Nanobody swaps against a Eubacteriales eL8/eL30/eS12/Gadd45 domain protein

A helix glutamate, met by both an arginine and a serine of the binder's CDR1, marked the site on the target, a ribosomal protein eL8/eL30/eS12/Gadd45 domain-containing protein from Eubacteriales. The binder was a 125-residue nanobody that started out touching it with all three CDR loops. Every structure and outcome here was predicted by a model, and none was checked by experiment.

Target sequence: MNEKERLLSFLGIARRAQKLSMGADAAQEAMQKGKTKLLLLASDLSERSERSARAAAQAASTPVLPAGVTMDEIAFSVGKRTGILAVNDSGFAGKLRAMLEEAAPAGMTEEVDSIDD

Starting nanobody: QVQLQESGGGLVQAGGSLRLSCAASGRTSGIIDMGWFRQAPGKEREFVAAIRWFGSSTKYVDSVKGRFTISRDNSKNTVYLEMNSLKPEDTAVYYCGATRSGLSIATSPEEYDYWGQGTQVTVSS

Predicted complex (target, then binder):
């Protein structure tokens, strides 16, 4: 399973655990209620939608990461075509952040600052 | 949507050092990886080094490990390549690339969505 498939599969798990708010309105509501631990934005989200989502996240002090996947790829995994996902659980958020910030977490050694393949 | 501009190339004697910079502008907030590639005359563009924009992960081609260091300054939207102990075989046009997609550090040119115009590095013996 490649890294993209692993991320998308894990998003599906987070959805089934009822820990995802999907879409701009649901994500904004979750952030305003203080439930969201991480906001993910699709690689093909429009510039206007991205600015709006980032502004809402800033107001709620919610960290934001680009997800590295398209809205169509998200739809295949979570069943809704959206460019905006709010992750409402610290455990799921932590795992997703690790996947997104570490390019090869499965093969990573203790010497991550000194990359080897 | 993203513009990349390299600088810092030039002529240097073997054993010398250069620092390349690549400034990103435009819609930079979605960049996932940035990297350096190089192309010598008559050869294909080859991977040199890349860095995950949000994180600490880096990757290098074996021939530059211990001599080159990639780093970034997110406040300036800039990636750097510090090149030490330069050898004549390091002579090439160096290109900066960026991608918005992918979950592994991209090491193939086709994985990169945006490219700069390149900067010449020439290492004389």
């Amino acid at each position: 399973m490649n890294e993209k498939e692993r991320l998308l599969s894990f998003l599906g798990i987070a959805r089934r655990a009822q820990k995802l708010s999907m879409g701009a309105d649901a994500a904004q509501e979750a952030m305003q209620k203080g439930k969201t631990k991480l906001l993910l934005l699709a690689s093909d989200l429009s510039e206007r939608s991205e600015r709006s989502a980032r502004a809402a996240a800033q107001a709620a002090s919610t960290p934001v990461l680009p997800a590295g996947v398209t809205m169509d790829e998200i739809a295949f995994s979570v069943g809704k075509r959206t460019g905006i996902l709010a992750v409402n659980d610290s455990g799921f958020a932590g795992k997703l952040r690790a996947m997104l910030e570490e390019a090869a977490p499965a093969g990573m050694t203790e010497e991550v600052d000194s990359i080897d393949d | 949507q993203v513009q990349l501009q390299e600088s810092g190339g030039g002529l240097v004697q073997a054993g010398g050092s250069l620092r390349l910079s690549c400034a990103a502008s435009g819609r930079t907030s979605g960049i996932i990886d940035m990297g350096w590639f190089r192309q010598a005359p008559g050869k294909e563009r080859e991977f040199v080094a890349a860095i995950r924009w949000f994180g600490s992960s880096t990757k290098y081609v074996d021939s530059v490990k211990g001599r080159f260091t990639i780093s970034r300054d997110n406040s300036k939207n800039t990636v750097y390549l510090e090149m030490n102990s330069l050898k004549p075989e390091d002579t090439a046009v160096y290109y900066c690339g960026a991608t918005r997609s992918g979950l592994s550090i991209a090491t193939s040119p086709e994985e990169y969505d945006y490219w700069g115009q390149g900067t010449q590095v020439t290492v004389s013996s």

Residues are numbered sequentially along each chain, not by an antibody scheme. Each swap was made in the binder and compared with the running best, initially the starting design.

Trial 1, p.Thr58Met in CDR2, left the modelled interaction about the same. Neither threonine nor the longer methionine kept a steady contact with the target, so there was probably little to gain or lose. The swap was not kept.

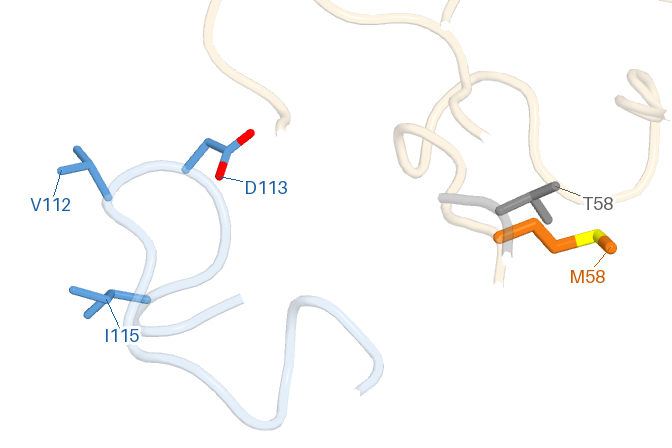
The p.Thr58Met swap, with the old side chain in gray, the new one in orange and target Val112, Asp113 and Ile115 in blue. Here and below, any dashes link polar atoms that lie close in one sampled model; the description keeps to bonds found in a majority of the models.

In trial 2, p.Phe54Ser in CDR2 was predicted to weaken binding and was dropped. The phenylalanine ring had rested on Leu65 and Pro66 in a target strand. The variant could not be placed reliably, but a small polar serine would presumably leave that nonpolar patch uncovered.

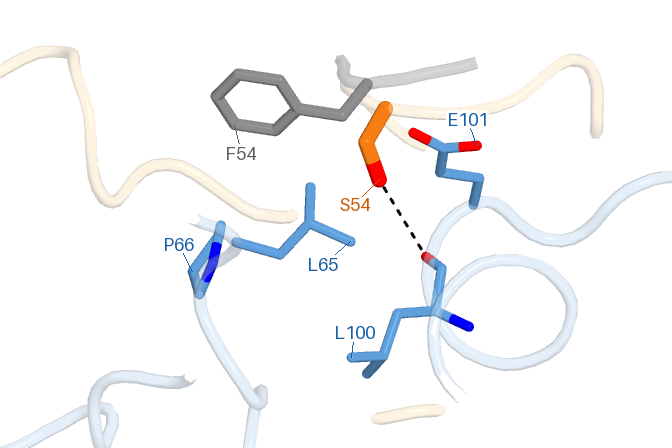
The p.Phe54Ser swap beside target Leu65, Pro66, Leu100 and Glu101.

Trial 3 combined p.Ser29Asn/p.Leu103Glu, and the design was far less likely to bind, by the model. Binder Ser29 had hydrogen-bonded to target Glu50 and, through its backbone, to Arg54, while Leu103 in CDR3 had lain against target Glu3, Lys4 and Leu7. No dependable pose emerged for the variant. A carboxylate beside target Leu7 and Glu3 could be costly, but the swaps were not tested separately. Both were discarded.

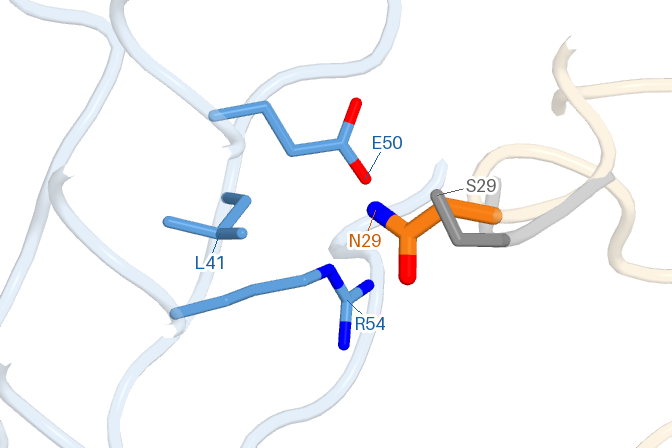
The p.Ser29Asn swap, with the variant laid onto the earlier design's pose, near target Leu41, Glu50 and Arg54.

With p.Arg52Lys in trial 4, predicted binding hardly moved. The CDR2 arginine had donated a hydrogen bond to the backbone of target Leu100 and leaned on Glu101, whereas lysine only grazed them. That bond may have been worth little, or the retained positive charge may have sufficed. The binder kept Arg52.

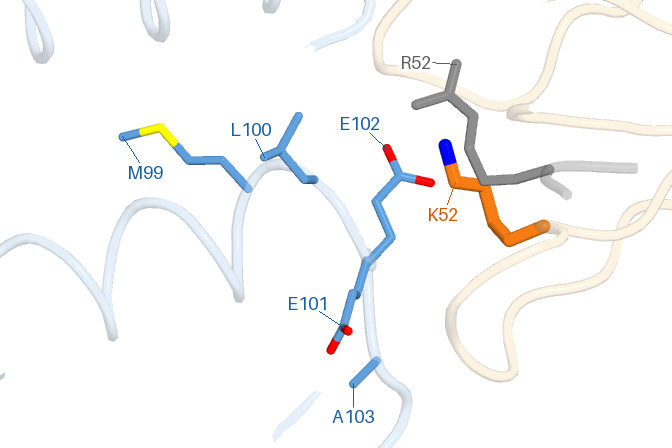
The p.Arg52Lys swap along the target stretch from Met99 to Ala103.

Trial 5, p.Ser29Gly/p.Arg100Asn, made no clear difference to the modelled interaction. Glycine kept the backbone hydrogen bond to target Arg54 but gave up serine's bond to Glu50. In CDR3, asparagine lost arginine's bond to the backbone of target Ser43 and merely brushed Ser43 and Gly68. Neither original side chain seemed essential, although opposing effects could have cancelled. The starting design remained the running best.

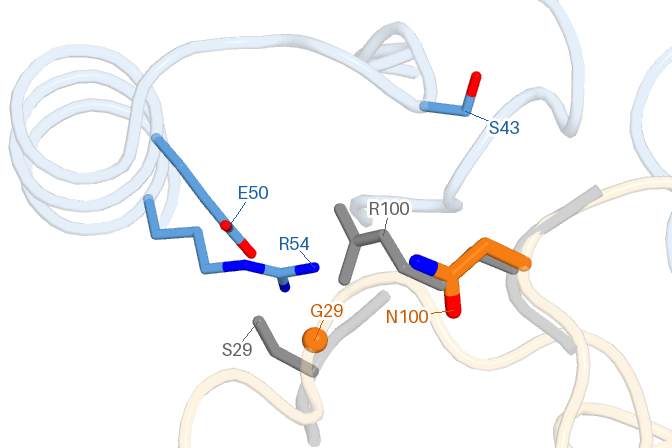
The p.Ser29Gly/p.Arg100Asn swaps with target Ser43, Glu50 and Arg54.

Trial 6 introduced p.Gly30Met/p.Ser57Arg, and the modelled interaction became much stronger. In CDR1, Gly30 had scarcely reached target Glu50 and Pro66, whereas methionine settled against both and against Leu41 and Ser43. In CDR2, Ser57 had only skimmed target Glu101, Glu102 and Ala103, whereas arginine formed a salt bridge with Glu110. Filling a partly nonpolar space and bringing positive charge to an acidic stretch were both plausible gains, and neither could be credited alone. The pair was carried forward in the new running best.

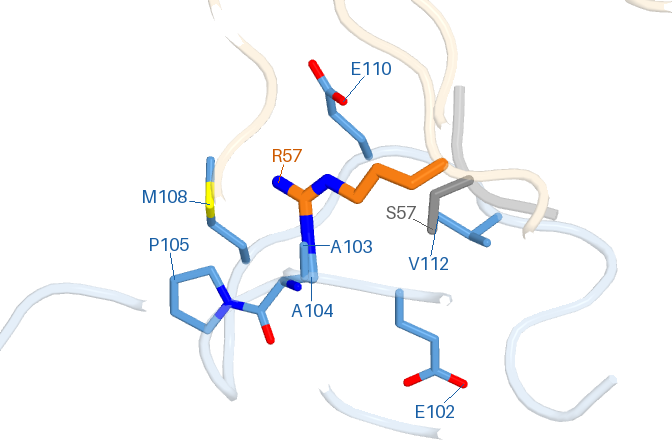
The p.Ser57Arg swap among target residues including Glu102, Ala103, Met108 and Glu110.

In trial 7, p.Met30Phe was predicted to weaken binding sharply. The ring still met target Leu41, Ser43 and Glu50, but it contacted Ala42 in place of Pro66. Elsewhere, binder Arg57 gained a salt bridge with target Glu102. The space probably suited a slim, flexible chain better than a rigid ring, and Met30 stayed in the binder.

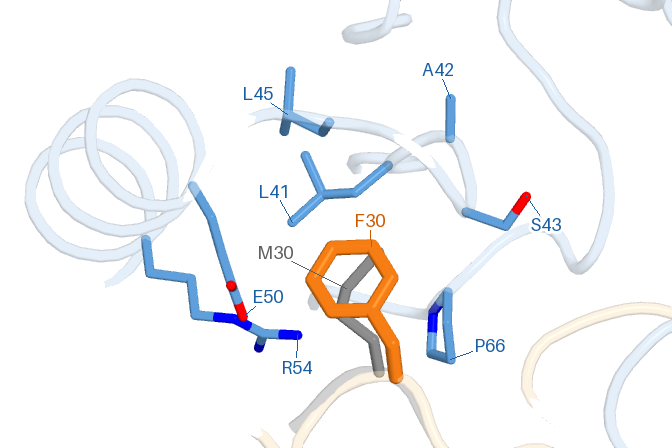
The p.Met30Phe swap with target Leu41, Ala42, Ser43, Glu50 and Pro66 among its neighbours.

Trial 8, p.Arg27Gln in CDR1, made the design far less likely to bind, by the model. Arginine had hydrogen-bonded to the backbone of target Leu45 and Ser46, lain along Glu47 and formed a salt bridge with Glu50. The shorter, neutral glutamine engaged only Glu47, through packing and a hydrogen bond. Binder Leu103 also lost contact with target Leu100, while binder Arg57 gained a salt bridge to target Glu102. Losing arginine's charge and reach was the likely cost, and the swap was rejected.

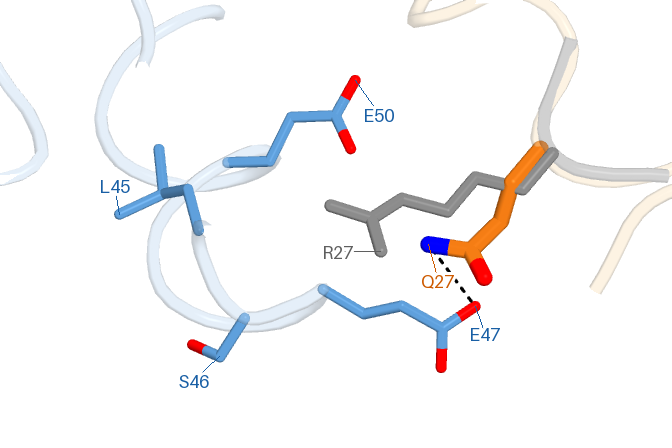
The p.Arg27Gln swap facing target Leu45, Ser46, Glu47 and Glu50.

After p.Gly55Arg in trial 9, the modelled interaction got weaker. The CDR2 glycine had made only glancing contact with target Glu101, while arginine lay against Glu101 and Glu102 without forming a salt bridge. The added contacts did not explain the decline, though the loop may have needed glycine's backbone freedom. Glycine was retained.

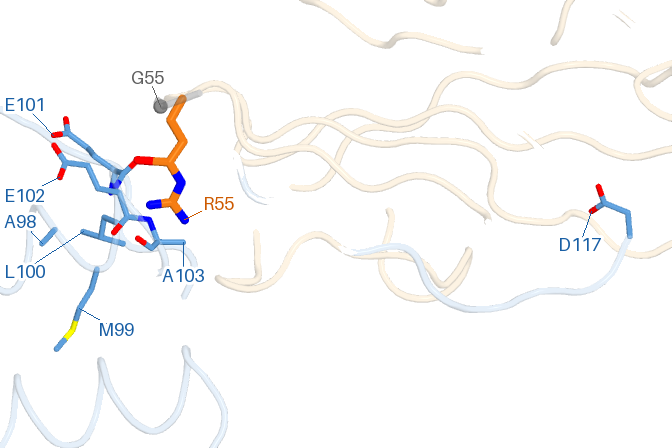
The p.Gly55Arg swap near target Ala98 through Ala103 and Asp117.

In trial 10, p.Ile32Met in CDR1 was predicted to strengthen binding. Isoleucine had sat against target Pro66 and Gly68, and methionine kept both while also reaching Ala67. An unbranched side chain may have followed this run of small residues more closely. The variant became the running best.

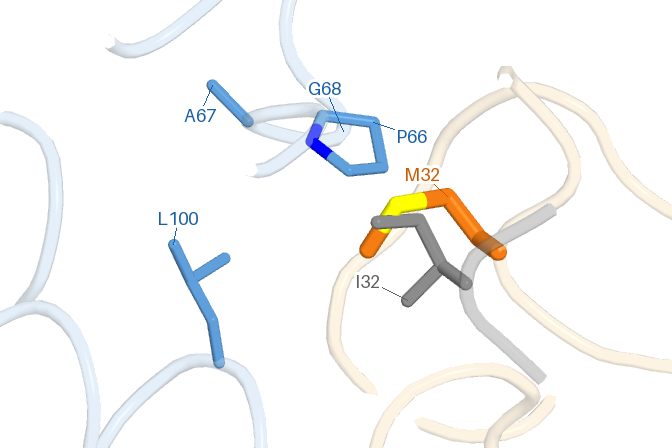
The p.Ile32Met swap with target Pro66, Ala67, Gly68 and Leu100.

Trial 11 paired p.Ile31Trp/p.Ser56Gly, and the modelled interaction became much weaker. Binder position 31 hardly reached target Pro66 with either side chain. Binder Ser56 had shared a backbone-to-backbone hydrogen bond with target Glu101, but glycine held no steady contact. The pose shifted, and binder Arg27, Met32 and Leu103 lost their contacts with target Ser46, Ala67 and Leu100, respectively. Tryptophan's bulk, a looser CDR2 or both could have been responsible. Neither swap was kept.

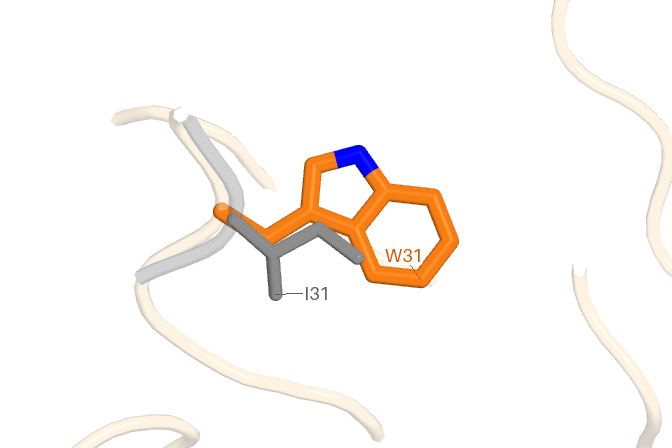
The p.Ile31Trp swap, with no target residue close enough to be drawn.

Trial 12, p.Arg27Leu, brought a large drop in predicted binding. Leucine still rested on target Glu47, but a hydrocarbon could not replace the hydrogen bonds to Leu45 and Ser46 or the salt bridge to Glu50. Binder Met32 and Leu103 also slipped off target Ala67 and Leu100. A new hydrogen bond from binder Ser29 to target Arg54 evidently did not compensate, and the arginine stayed.

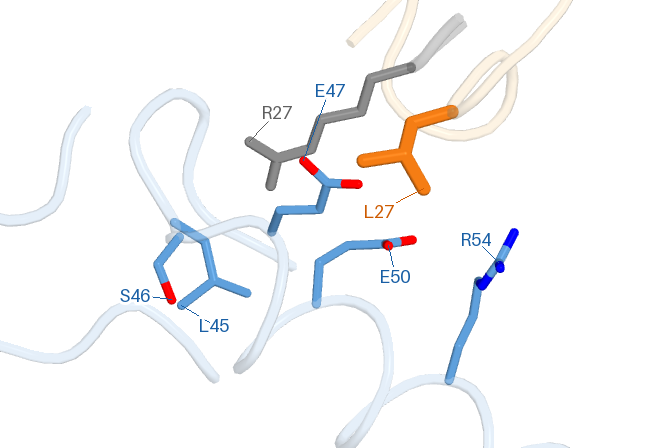
The p.Arg27Leu swap beside target Leu45, Ser46, Glu47, Glu50 and Arg54.

With p.Leu103Phe in trial 13, the design was much less likely to bind, by the model. In the running best, this leucine touched target Glu3, Leu7, Gly68 and Leu100. Phenylalanine added Lys4 and Val69 but left Gly68, and binder Met32 lost target Ala67. The ring may have been too bulky to let the nearby loops sit closely. It was not carried forward.

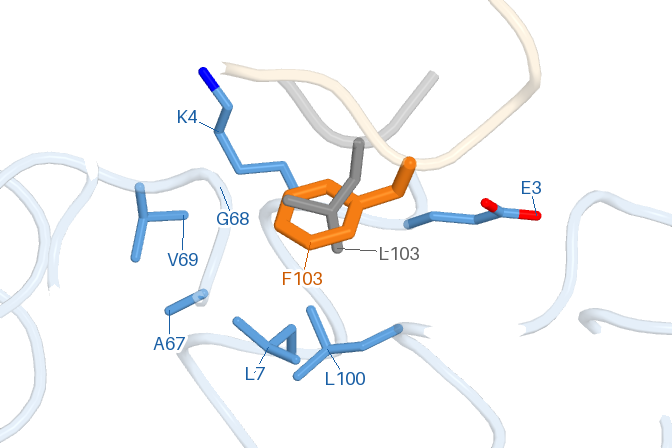
The p.Leu103Phe swap among target residues including Glu3, Lys4, Leu7, Gly68, Val69 and Leu100.

In trial 14, p.Arg27Thr was predicted to weaken binding greatly. Threonine kept only the packing against target Glu47, lacking the length and charge to link the Leu45 and Ser46 backbone with Glu50. Binder Ser29 and Ser101 gained hydrogen bonds to target Arg54 and Ser43, respectively, while binder Met32 lost target Ala67. As with glutamine and leucine, the missing guanidinium group was the likeliest cause, and the swap was dropped.

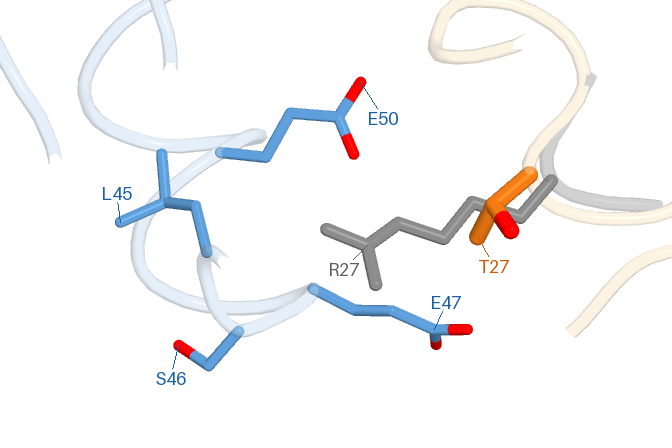
The p.Arg27Thr swap next to target Leu45, Ser46, Glu47 and Glu50.

Trial 15, p.Arg52Lys/p.Phe54Tyr, left the modelled interaction essentially unchanged. Lysine again gave up the hydrogen bond to the backbone of target Leu100, and tyrosine covered Leu65 and Pro66 as phenylalanine had. Binder Arg57 lost a salt bridge that it had by then formed with target Glu3. Set beside the serine result, this suggested that either aromatic ring could serve at binder position 54. The running best stood.

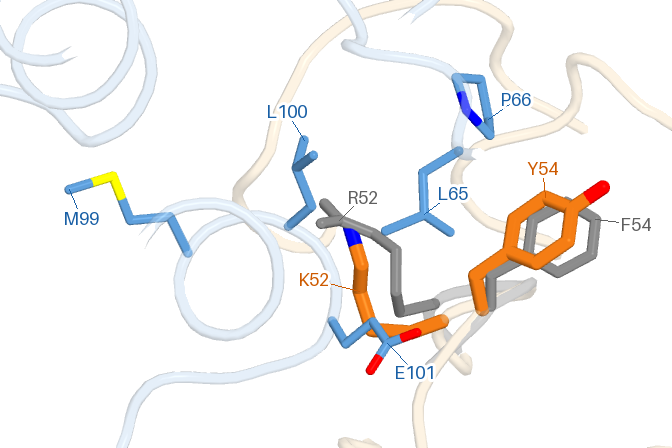
The p.Arg52Lys/p.Phe54Tyr swaps with target Leu65, Pro66, Met99, Leu100 and Glu101.

After p.Leu103Ile in trial 16, the modelled interaction got stronger. Isoleucine kept leucine's contacts with target Glu3, Leu7 and Gly68, and exchanged Leu100 for Lys4. Phenylalanine had also reached Lys4, so that contact alone could not explain the gain. More likely, a nonpolar side chain of the same size but different branching fitted the target helix better while staying against Gly68. The swap was kept.

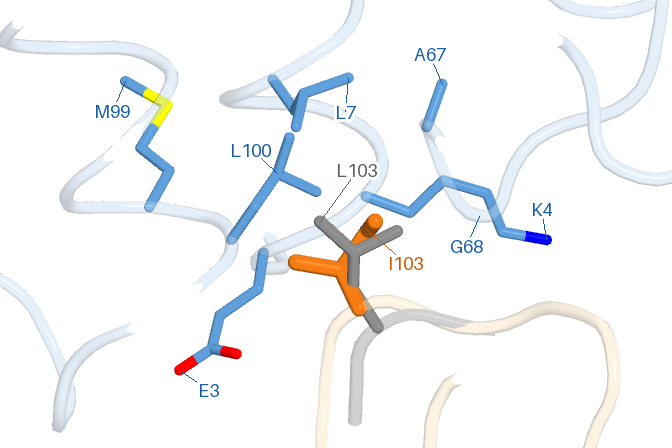
The p.Leu103Ile swap among target residues including Glu3, Lys4, Leu7, Gly68 and Leu100.

The best design overall carried p.Gly30Met/p.Ile32Met/p.Ser57Arg/p.Leu103Ile. By the model, it was far more likely to bind than the starting nanobody, and its interface was predicted with confidence.

Final nanobody: QVQLQESGGGLVQAGGSLRLSCAASGRTSMIMDMGWFRQAPGKEREFVAAIRWFGSRTKYVDSVKGRFTISRDNSKNTVYLEMNSLKPEDTAVYYCGATRSGISIATSPEEYDYWGQGTQVTVSS

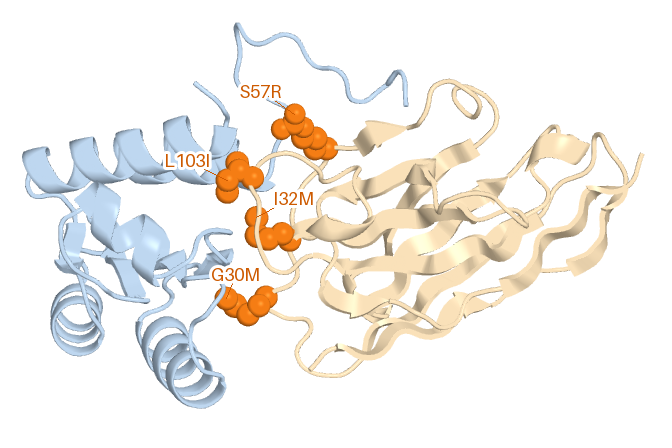
The whole final complex, with the target in pale blue, the binder in pale orange and the side chains that differ from the start as orange spheres.

Some contacts had changed along the way. In the final complex, binder Met32 no longer touched target Ala67, and binder Arg57 paired with target Glu3 rather than Glu110 while resting on Glu102 and Ala103. Binder Phe47, Lys59, Val61 and Asp62 met the target's tail at Val112, Ser114 and Ile115, but these positions were never varied. Nor was binder Gly102, whose backbone bonded to that of target Gly68 in both the starting and final designs.

For this target, the predictions most clearly favored an arginine at binder position 27, tying the target's Leu45 and Ser46 backbone to Glu50. They also favored nonpolar cover around target Pro66, from flexible methionines at binder positions 30 and 32 and an aromatic ring at 54. Binder position 103 did best with a medium-sized aliphatic side chain, preferably isoleucine, between target Leu7 and Gly68. Arginine at binder position 57 suited its acidic surroundings, though its benefit was never separated from that of Met30, and positions 29, 52, 58 and 100 tolerated at least some change. The predictions argued against neutral replacements at binder position 27, phenylalanine at 30 or 103, serine at 54 and arginine at 55, as well as the paired swaps p.Ser29Asn/p.Leu103Glu and p.Ile31Trp/p.Ser56Gly.